# Changes to an antibody Fv against ribosomal protein L7/L12

The target was Kitasatospora ribosomal protein L7/L12, or possibly one domain of it: MTTYLTLVCDDIPYDVFLLDVGPSPLEVAKRFRTMTSVGLWRAKQTVTGAPPVLLFAGIEEDAARRHAEDLRAAGASVTAEPWTPGRPA

The starting antibody Fv was: VH: QVQLQQSGPELVRPGVSVKISCKGSGYTIKKVYMHWVKQSHAKSLEWIGVFQTYDDKANYNQKFKGRATMTVDKSSSTAYMELARLTSEDSAIYYCARLVFSGSRGKLKMYWGQGTSVTVSS VL: DIVLTQSPASLAVSLGQRATISCRASESVEFQNKNFMNWFQQKPGQPPKLLISAASNRASGVPARFIGSGSGTDFSLNIHPVEEDDTAMYFCQQFFSQPLTFGGGTKLEIK

Here is the predicted structure of the unmutated complex.
């Protein structure tokens, strides 16, 4: 007997870009540090890089949304967009 | 539950093209990363490229750019890969593979077609 | 292109023992503490099967005896205890940079 067909929709992973660190770079860096567990100095170097800065490559949609909202609350301009395989490079 | 069915074996002469189909069932082909991979006896696995159905963009391994063409017919949930100007170096098994990034913690799943044998002989 | 070098090319392991397979990348595949390295298993006549994603995450249905580890440029797949069903080719694969590339493979046999 053929099993009954279930319609399956794939999740799409997301990339998160920093477009503008905003007026409080240290606060953005502190939040980014907690999301990634990198050191604060490296987090600050990352978030003060030349925009657009890739913050996350190929993460879950819900995580991307939560991170973007948290960084925006610190004053940053952030976008989340569908992942491109091989993005970090 | 997701199945990818590829077209059957191909025996062709050098200089022609082949077009391999990869038909899916049990999913919608709206937001899919469809990869194509070559496996030859002399080489391990080579990535040909990926087709992204959400924006219809393709990214090709430079080794195949200009010879490989990936397309998708969304109405039939069928992906295609056409390889032109075949030589004996193109004799291999060709796979389609659907990449799924699902579940908490970012786990990856892949669903593979059964493979299509292409033999190029003079 | 990022070159992945696997070692050994083949190994034979007694049932119940440990198999260790290494993969070295020509460049780091680490970004933001995530490692963009996968492991695949391929049995004869079958397509590859994803075992490990992102260096250490077991795919659905993969037994706990498959353990991926490593970071940056050095990665390993450990299989312990080795079972009869583990006879296969094993490939590492990076998804850090296009083109996506595979290691040359490691053949595991159970003696």
């Amino acid at each position: 007997m053929t099993t009954y067909l279930t319609l399956v929709c794939d999740d799409i992973p997301y990339d998160v870009f920093l477009l503008d660190v905003g007026p409080s770079p240290l606060e953005v860096a502190k939040r980014f540090r907690t999301m990634t567990s990198v050191g604060l100095w490296r987090a600050k170097q990352t978030v003060t890089g030349a925009p657009p800065v890739l913050l996350f490559a190929g993460i879950e949609e819900d995580a991307a949304r939560r991170h973007a909202e948290d960084l925006r609350a610190a004053g940053a301009s952030v976008t989340a967009e569908p992942w491109t395989p091989g993005r970090p490079a | 539950q997701v199945q990818l069915q590829q077209s059957g074996p191909e025996l062709v002469r050098p200089g022609v093209s082949v077009k391999i189909s990869c038909k899916g069932s049990g999913y919608t082909i709206k937001k899919v990363y469809m990869h194509w991979v070559k496996q030859s006896h002399a080489k391990s696995l080579e990535w040909i490229g990926v087709f992204q159905t959400y924006d219809d963009k393709a990214n090709y391994n430079q080794k195949f750019k200009g010879r490989a063409t990936m397309t998708v017919d969304k109405s039939s949930s069928t992906a295609y890969m056409e390889l032109a100007r075949l030589t004996s170096e193109d004799s291999a098994i060709y796979y389609c593979a659907r990449l799924v990034f699902s579940g908490s913690r970012g786990k990856l799943k892949m669903y593979w077609g059964q493979g299509t044998s292409v033999t190029v002989s003079s | 292109d990022i070159v992945l070098t696997q070692s050994p090319a083949s190994l034979a392991v007694s049932l119940g023992q440990r198999a260790t397979i290494s993969c070295r990348a020509s460049e780091s595949v680490e970004f933001q503490n995530k490692n963009f390295m996968n492991w695949f298993q391929q049995k004869p006549g079958q397509p590859p099967k994803l075992l490990i994603s992102a260096a250490s995450n077991r795919a659905s249905g993969v037994p706990a005896r498959f353990i991926g580890s490593g970071s940056g440029t050095d990665f390993s797949l450990n299989i312990h205890p080795v079972e009869e069903d583990d006879t296969a080719m094993y490939f590492c694969q990076q998804f850090f940079s296009q083109p996506l590339t595979f290691g040359g493979g490691t053949k595991l046999e159970i003696k």

The site combined target loop residues Val8 to Pro13, the stretch from Leu54 to Glu60, and the tail from Pro82 to Ala89. Numbering is sequential along each chain, not by an antibody scheme. All structures and binding effects described here were computed rather than measured.

Round 1. Heavy-chain p.Thr28Ser and light-chain p.Phe96Tyr/p.Ser97Asn replaced a threonine contacting target Leu7 and Val8, and two residues grazing target Gly86. Against the target, they made for an essentially unchanged predicted binder, so the starting Fv remained the working design. Heavy-chain Ser28 kept the backbone hydrogen bond to Val8 but lost Leu7, suggesting that this packing mattered little.

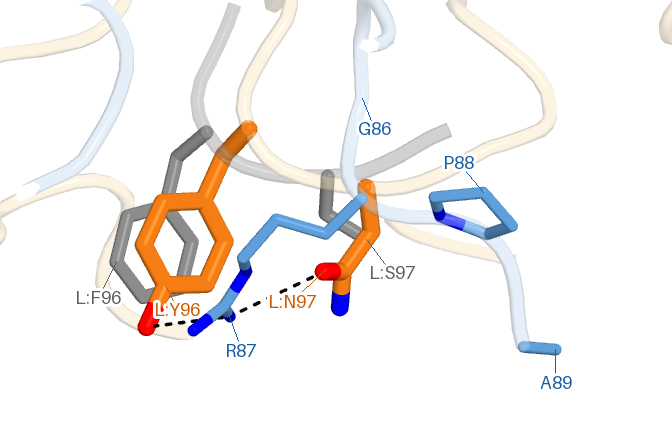
Light-chain p.Phe96Tyr/p.Ser97Asn, with old side chains gray, new ones orange and target Gly86 to Ala89 blue. Dashes in these pictures mark polar contacts in a single prediction; the discussion ignores those that don't recur across predictions.

Round 2. Heavy-chain p.Ser102Thr and light-chain p.Gln32Met/p.Phe36Leu altered residues with faint contacts, including target Asp11, Leu55 and Ala57 respectively. Predictions placed the variant far below the working design. No reliable pose emerged, leaving the loss unexplained.

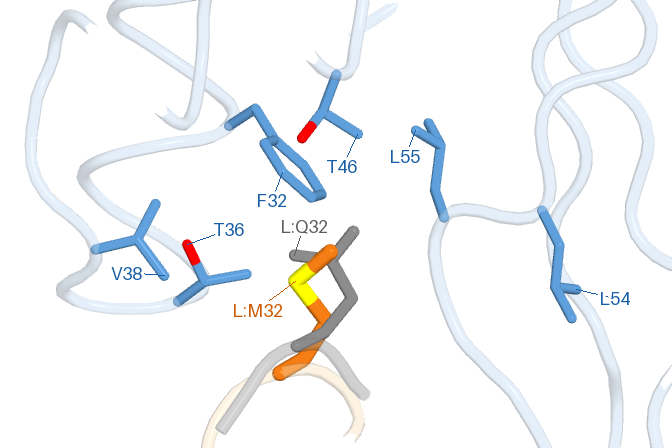
Light-chain p.Gln32Met with target Phe32, Leu54 and Leu55.

Round 3. Heavy-chain p.Gly103Tyr came with light-chain p.Phe31Tyr/p.Lys34Ile. The phenylalanine had rested against target Leu54 and Ala57, while the others only brushed the surface. Under these changes, the modelled interface became weaker. The pose shifted, bringing light-chain Ile34 onto target Tyr4 and Leu5 and breaking heavy-chain contacts with target Val8. Several new light-chain hydrogen bonds apparently could not compensate.

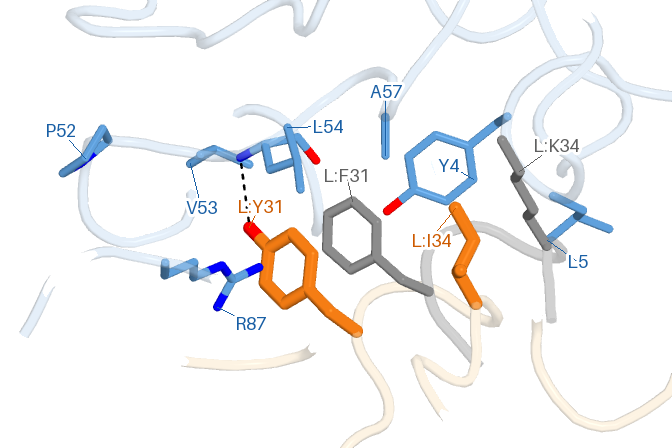
Light-chain p.Phe31Tyr/p.Lys34Ile with target Tyr4, Leu5, Leu54 and Arg87.

Round 4. Heavy-chain p.Lys30Thr/p.Tyr54Phe came with light-chain p.Ser97Arg. The lysine had no stable partner, the tyrosine lay against target Pro82, and the serine grazed target Gly86. The changes were predicted to make the Fv bind better, and all entered the working design. Heavy-chain Phe54 now contacted target Ile12 as well as Pro82. A ring without a hydroxyl may suit that nonpolar patch, although no change was isolated.

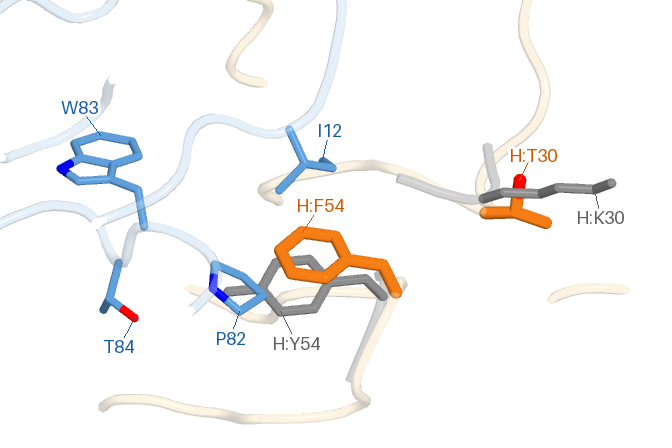
Heavy-chain p.Lys30Thr/p.Tyr54Phe with target Ile12 and Pro82.

Round 5. Heavy-chain p.Tyr33Gly/p.His35Asn/p.Val50Leu replaced three residues surrounding target Pro85. The tyrosine also contacted target Ile12, Pro13 and Trp83, hydrogen bonding to the Trp83 backbone. These changes made for a far worse predicted binder, with no dependable pose. Removing two rings probably dismantled the seat for the proline.

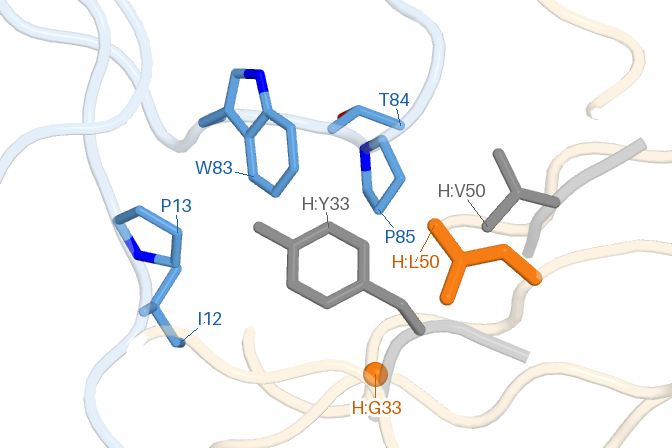
Heavy-chain p.Tyr33Gly/p.Val50Leu with target Pro13, Trp83 and Pro85.

Round 6. Heavy-chain p.His35Trp accompanied light-chain p.Gln32Leu/p.Gln98Ile. The histidine had touched target Pro85, and both glutamines hydrogen bonded to target backbone, the first at Leu55 and the second from Pro85 to Arg87. Modelling placed the variant far below the working design. Heavy-chain Trp35 held no lasting contact, and the light-chain replacements offered only packing. Aliphatic side chains cannot replace an amide's hydrogen bonds, which plausibly contributed.

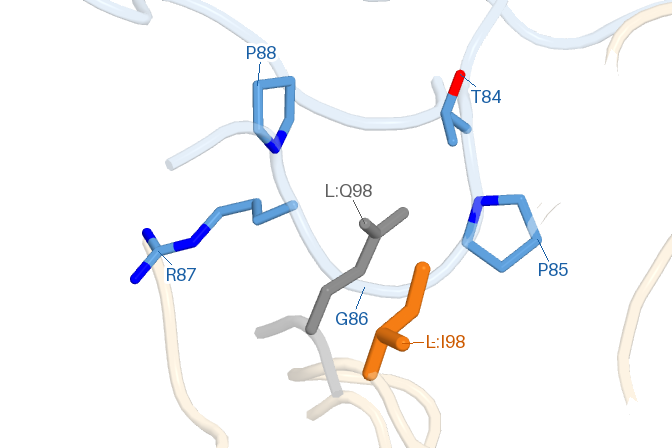
Light-chain p.Gln98Ile with target Thr84 to Pro88.

Round 7. Heavy-chain p.Arg105Ser/p.Leu108Glu altered two CDR-H3 residues that had no persistent target contact. The predicted interface became neither clearly stronger nor weaker, and the changes were not kept. Although the pose moved, neither new residue engaged the target, which may explain why the altered charge was tolerated.

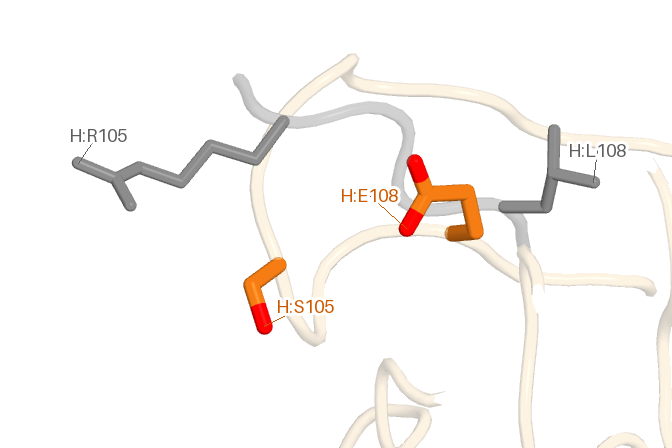
Heavy-chain p.Arg105Ser/p.Leu108Glu, with the old binder overlaid on the new pose and no target residue near enough to draw.

Round 8. Heavy-chain p.Tyr33Ser/p.Gly106Ser accompanied light-chain p.Gln98Asn. The tyrosine and glutamine had both hydrogen bonded to the target's tail, while the glycine had no regular partner. The Fv was predicted to bind far worse and could not be placed reliably. Shortening two side chains that held the tail was a likely cause.

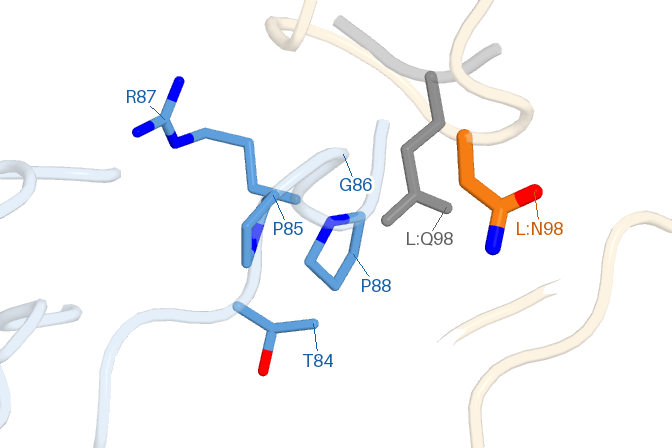
Light-chain p.Gln98Asn with target Thr84 to Pro88.

Round 9. Heavy-chain p.Tyr33Asp/p.Phe101Gly/p.Lys107Arg replaced two rings lying against target Pro13 and Trp83, plus an unengaged lysine. Against the target, this made for a far worse computed binder. No trustworthy pose was available, but neither aspartate nor glycine would be expected to cover that nonpolar surface as a ring does.

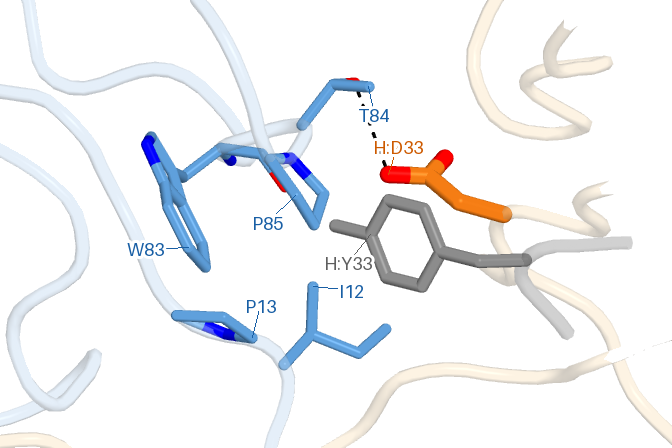
Heavy-chain p.Tyr33Asp with target Pro13, Trp83 and Pro85.

Round 10. Heavy-chain p.Leu108Ile came with light-chain p.Phe96Tyr/p.Gln98Phe. The leucine was unengaged, the phenylalanine hydrogen bonded to target Arg87, and the glutamine to target Pro85 through Arg87. Predictions placed the variant below the working design. Both new rings lay against the tail without those bonds. Since light-chain Tyr96 had been tolerated in round 1, losing the glutamine seemed the likelier cause.

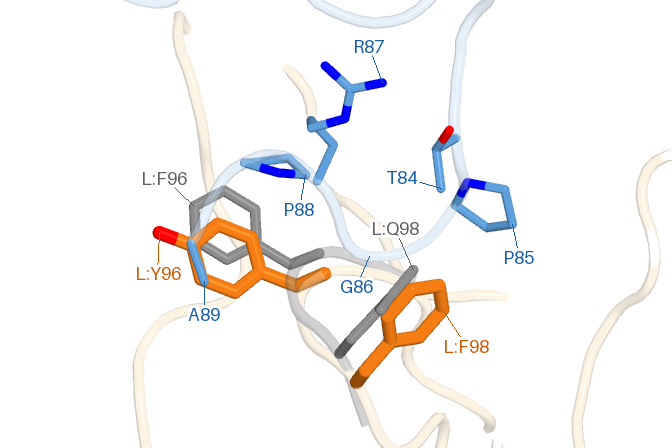
Light-chain p.Phe96Tyr/p.Gln98Phe with target Thr84 to Ala89.

Round 11. Heavy-chain p.Leu99Ile and light-chain p.Gln98Ser replaced a leucine touching target Trp83 and the same tail-binding glutamine. Under this pair, the modelled interface became weaker. Heavy-chain Ile99 lost Trp83, and light-chain Ser98 held only target Gly86, through packing and a backbone bond. Serine is polar but was perhaps too short, though either change could have contributed.

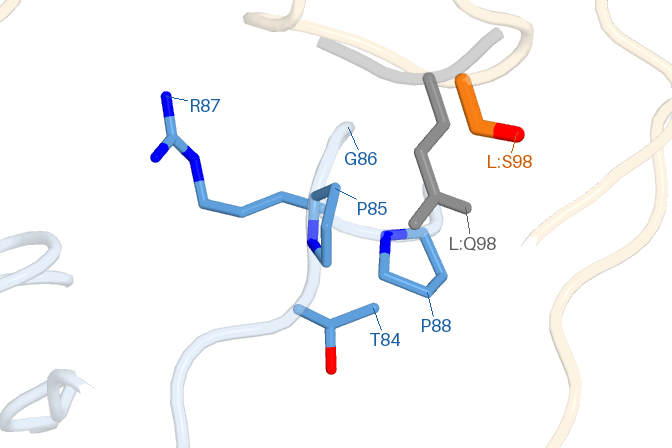
Light-chain p.Gln98Ser with target Thr84 to Pro88.

Round 12. Heavy-chain p.Ser102Arg/p.Arg105Gly accompanied light-chain p.Phe95Tyr. The serine had grazed target Cys9, the arginine was unengaged, and the phenylalanine's backbone bonded to target Gly86. The changes were predicted to make the Fv bind better and joined the working design. Heavy-chain Arg102 formed a salt bridge with target Asp10, and the heavy-chain Gly105 backbone bonded to target Glu60. Light-chain Tyr95 kept its bond and added contact with target Trp83. Charge pairing, loop flexibility and aromatic packing may each have helped.

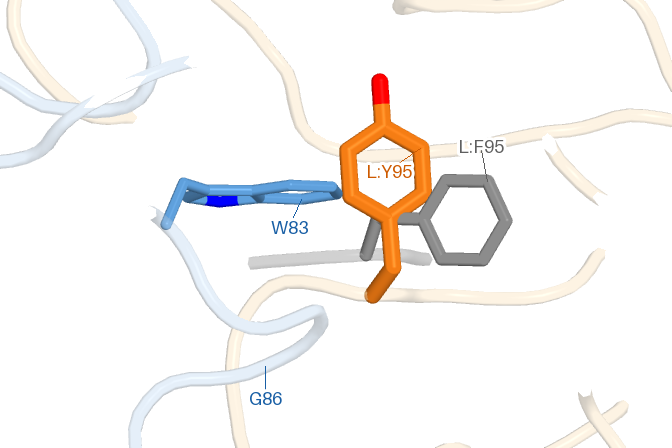
Light-chain p.Phe95Tyr with target Trp83 and Gly86.

Round 13. Heavy-chain p.Gly103Leu and light-chain p.Arg97Asn replaced a glycine skimming target Cys9 and Asp11 and an arginine skimming target Gly86. They made for a worse predicted binder. Heavy-chain Leu103 pressed against target Asp11 and Glu60, while heavy-chain Lys31 lost target Asp10. A nonpolar side chain probably suited those carboxylates poorly, although removing the arginine may also have mattered.

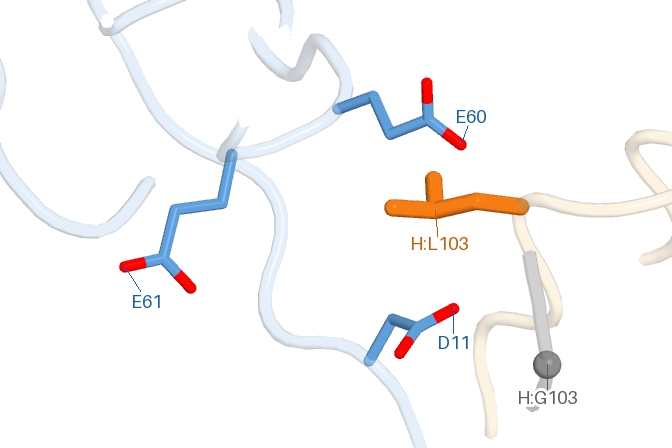
Heavy-chain p.Gly103Leu with target Asp11 and Glu60, the old binder overlaid on the new pose.

Round 14. Heavy-chain p.Gly106Leu and light-chain p.Phe36Tyr replaced an unengaged glycine and a ring just reaching target Ala57. Modelling placed the pair above the working design, and both were kept. Heavy-chain Leu106 settled against target Pro13, Ile59 and Glu60, light-chain Tyr36 met target Pro88, and the heavy-chain Gly103 backbone bonded to target Asp11. Burying more nonpolar surface plausibly helped, through either change or both.

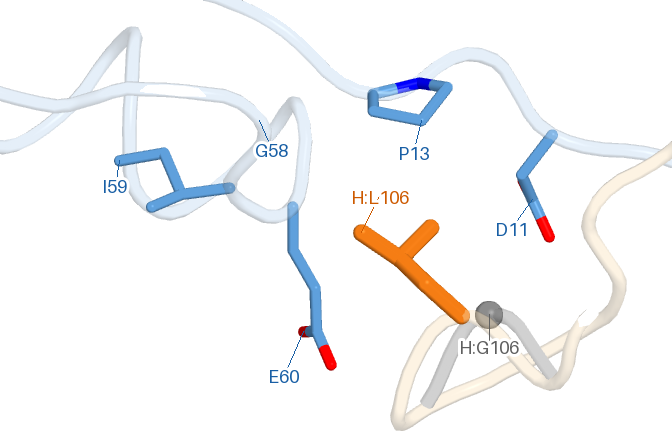
Heavy-chain p.Gly106Leu with target Pro13, Ile59 and Glu60.

Round 15. Heavy-chain p.Val50Pro/p.Ser104Gly replaced a valine against target Pro85 and a serine brushing target Glu60. Under these changes, the predicted interface became far weaker. Heavy-chain Pro50 lost contact, Gly104 only skimmed target Ala57 to Ile59, and light-chain Phe31 and Tyr36 released target Pro88. Proline restricts a backbone and glycine loosens it, so either might have distorted the binding surface.

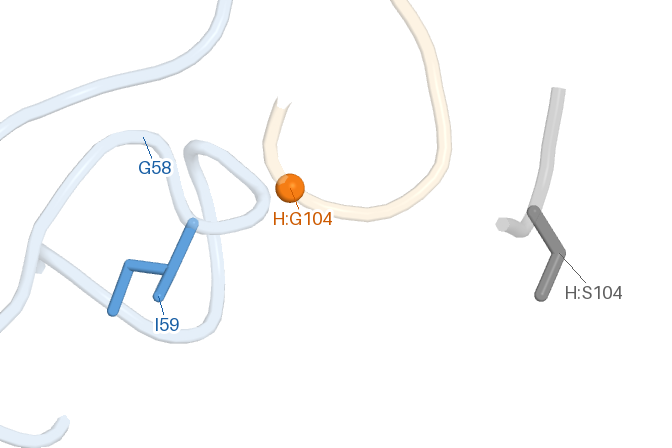
Heavy-chain p.Ser104Gly with target Gly58 and Ile59, the old binder overlaid on the new pose.

Round 16. Heavy-chain p.Thr28Asn/p.Gln52Ala came with light-chain p.Met37Leu. Only the glutamine had a stable contact, a hydrogen bond to target Thr84. The Fv was predicted to bind about as before, and the working design stood. That bond disappeared, as did one from light-chain Phe96 to target Ala89, while heavy-chain Asn28 grazed target Asp10. Neither bond appeared essential.

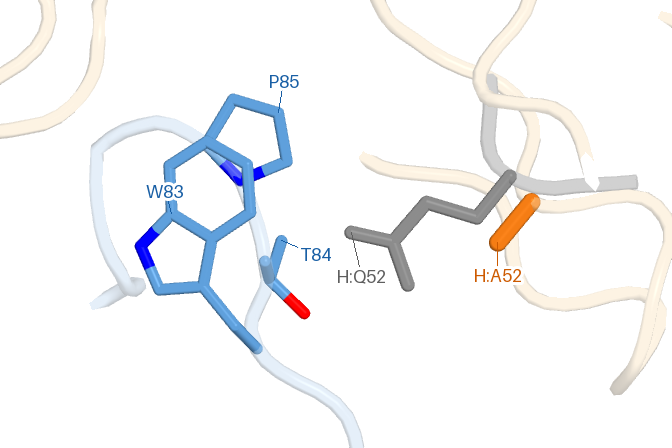
Heavy-chain p.Gln52Ala with target Trp83, Thr84 and Pro85.

The best design carried the changes from rounds 4, 12 and 14, and was predicted to bind far better than the start, with a confidently modelled interface: VH: QVQLQQSGPELVRPGVSVKISCKGSGYTITKVYMHWVKQSHAKSLEWIGVFQTFDDKANYNQKFKGRATMTVDKSSSTAYMELARLTSEDSAIYYCARLVFRGSGLKLKMYWGQGTSVTVSS VL: DIVLTQSPASLAVSLGQRATISCRASESVEFQNKNYMNWFQQKPGQPPKLLISAASNRASGVPARFIGSGSGTDFSLNIHPVEEDDTAMYFCQQYFRQPLTFGGGTKLEIK

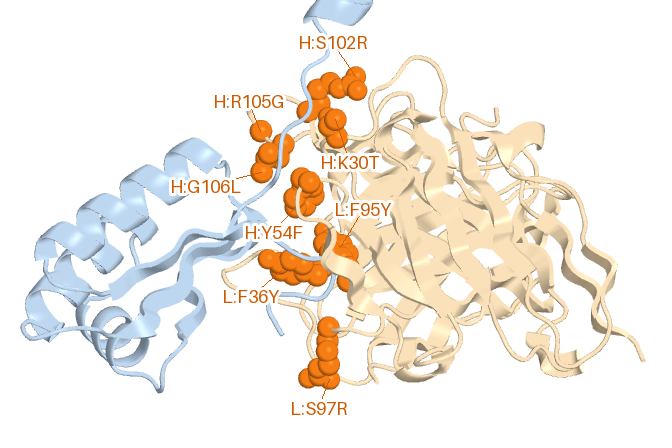
The final complex, with the target pale blue, the binder pale orange and side chains differing from the start as orange spheres.

The predictions favored a binder that gripped the target's tail. Around target Pro13, Trp83 and Pro85, this meant aromatic heavy-chain Tyr33 and Phe101, supported by heavy-chain His35 and Val50 and light-chain Tyr95. The tail's backbone appeared to need the long amide of light-chain Gln98.

Beyond that core, the predictions favored matching the local chemistry. Nonpolar heavy-chain Phe54 and Leu106 covered target Ile12 and Ile59 respectively, and aromatic light-chain Tyr36 covered target Pro88. Positive heavy-chain Arg102 paired with target Asp10, while the backbones of heavy-chain Gly103 and Gly105 bonded to target Asp11 and Glu60.

Because changes always came in groups, individual preferences remained inferences. With that caution, the predictions argued against shrinking heavy-chain Tyr33, disturbing heavy-chain His35 or Val50, adding bulk at heavy-chain Gly103, making light-chain Gln32 nonpolar, or trading light-chain Gln98 for a shorter or nonpolar side chain.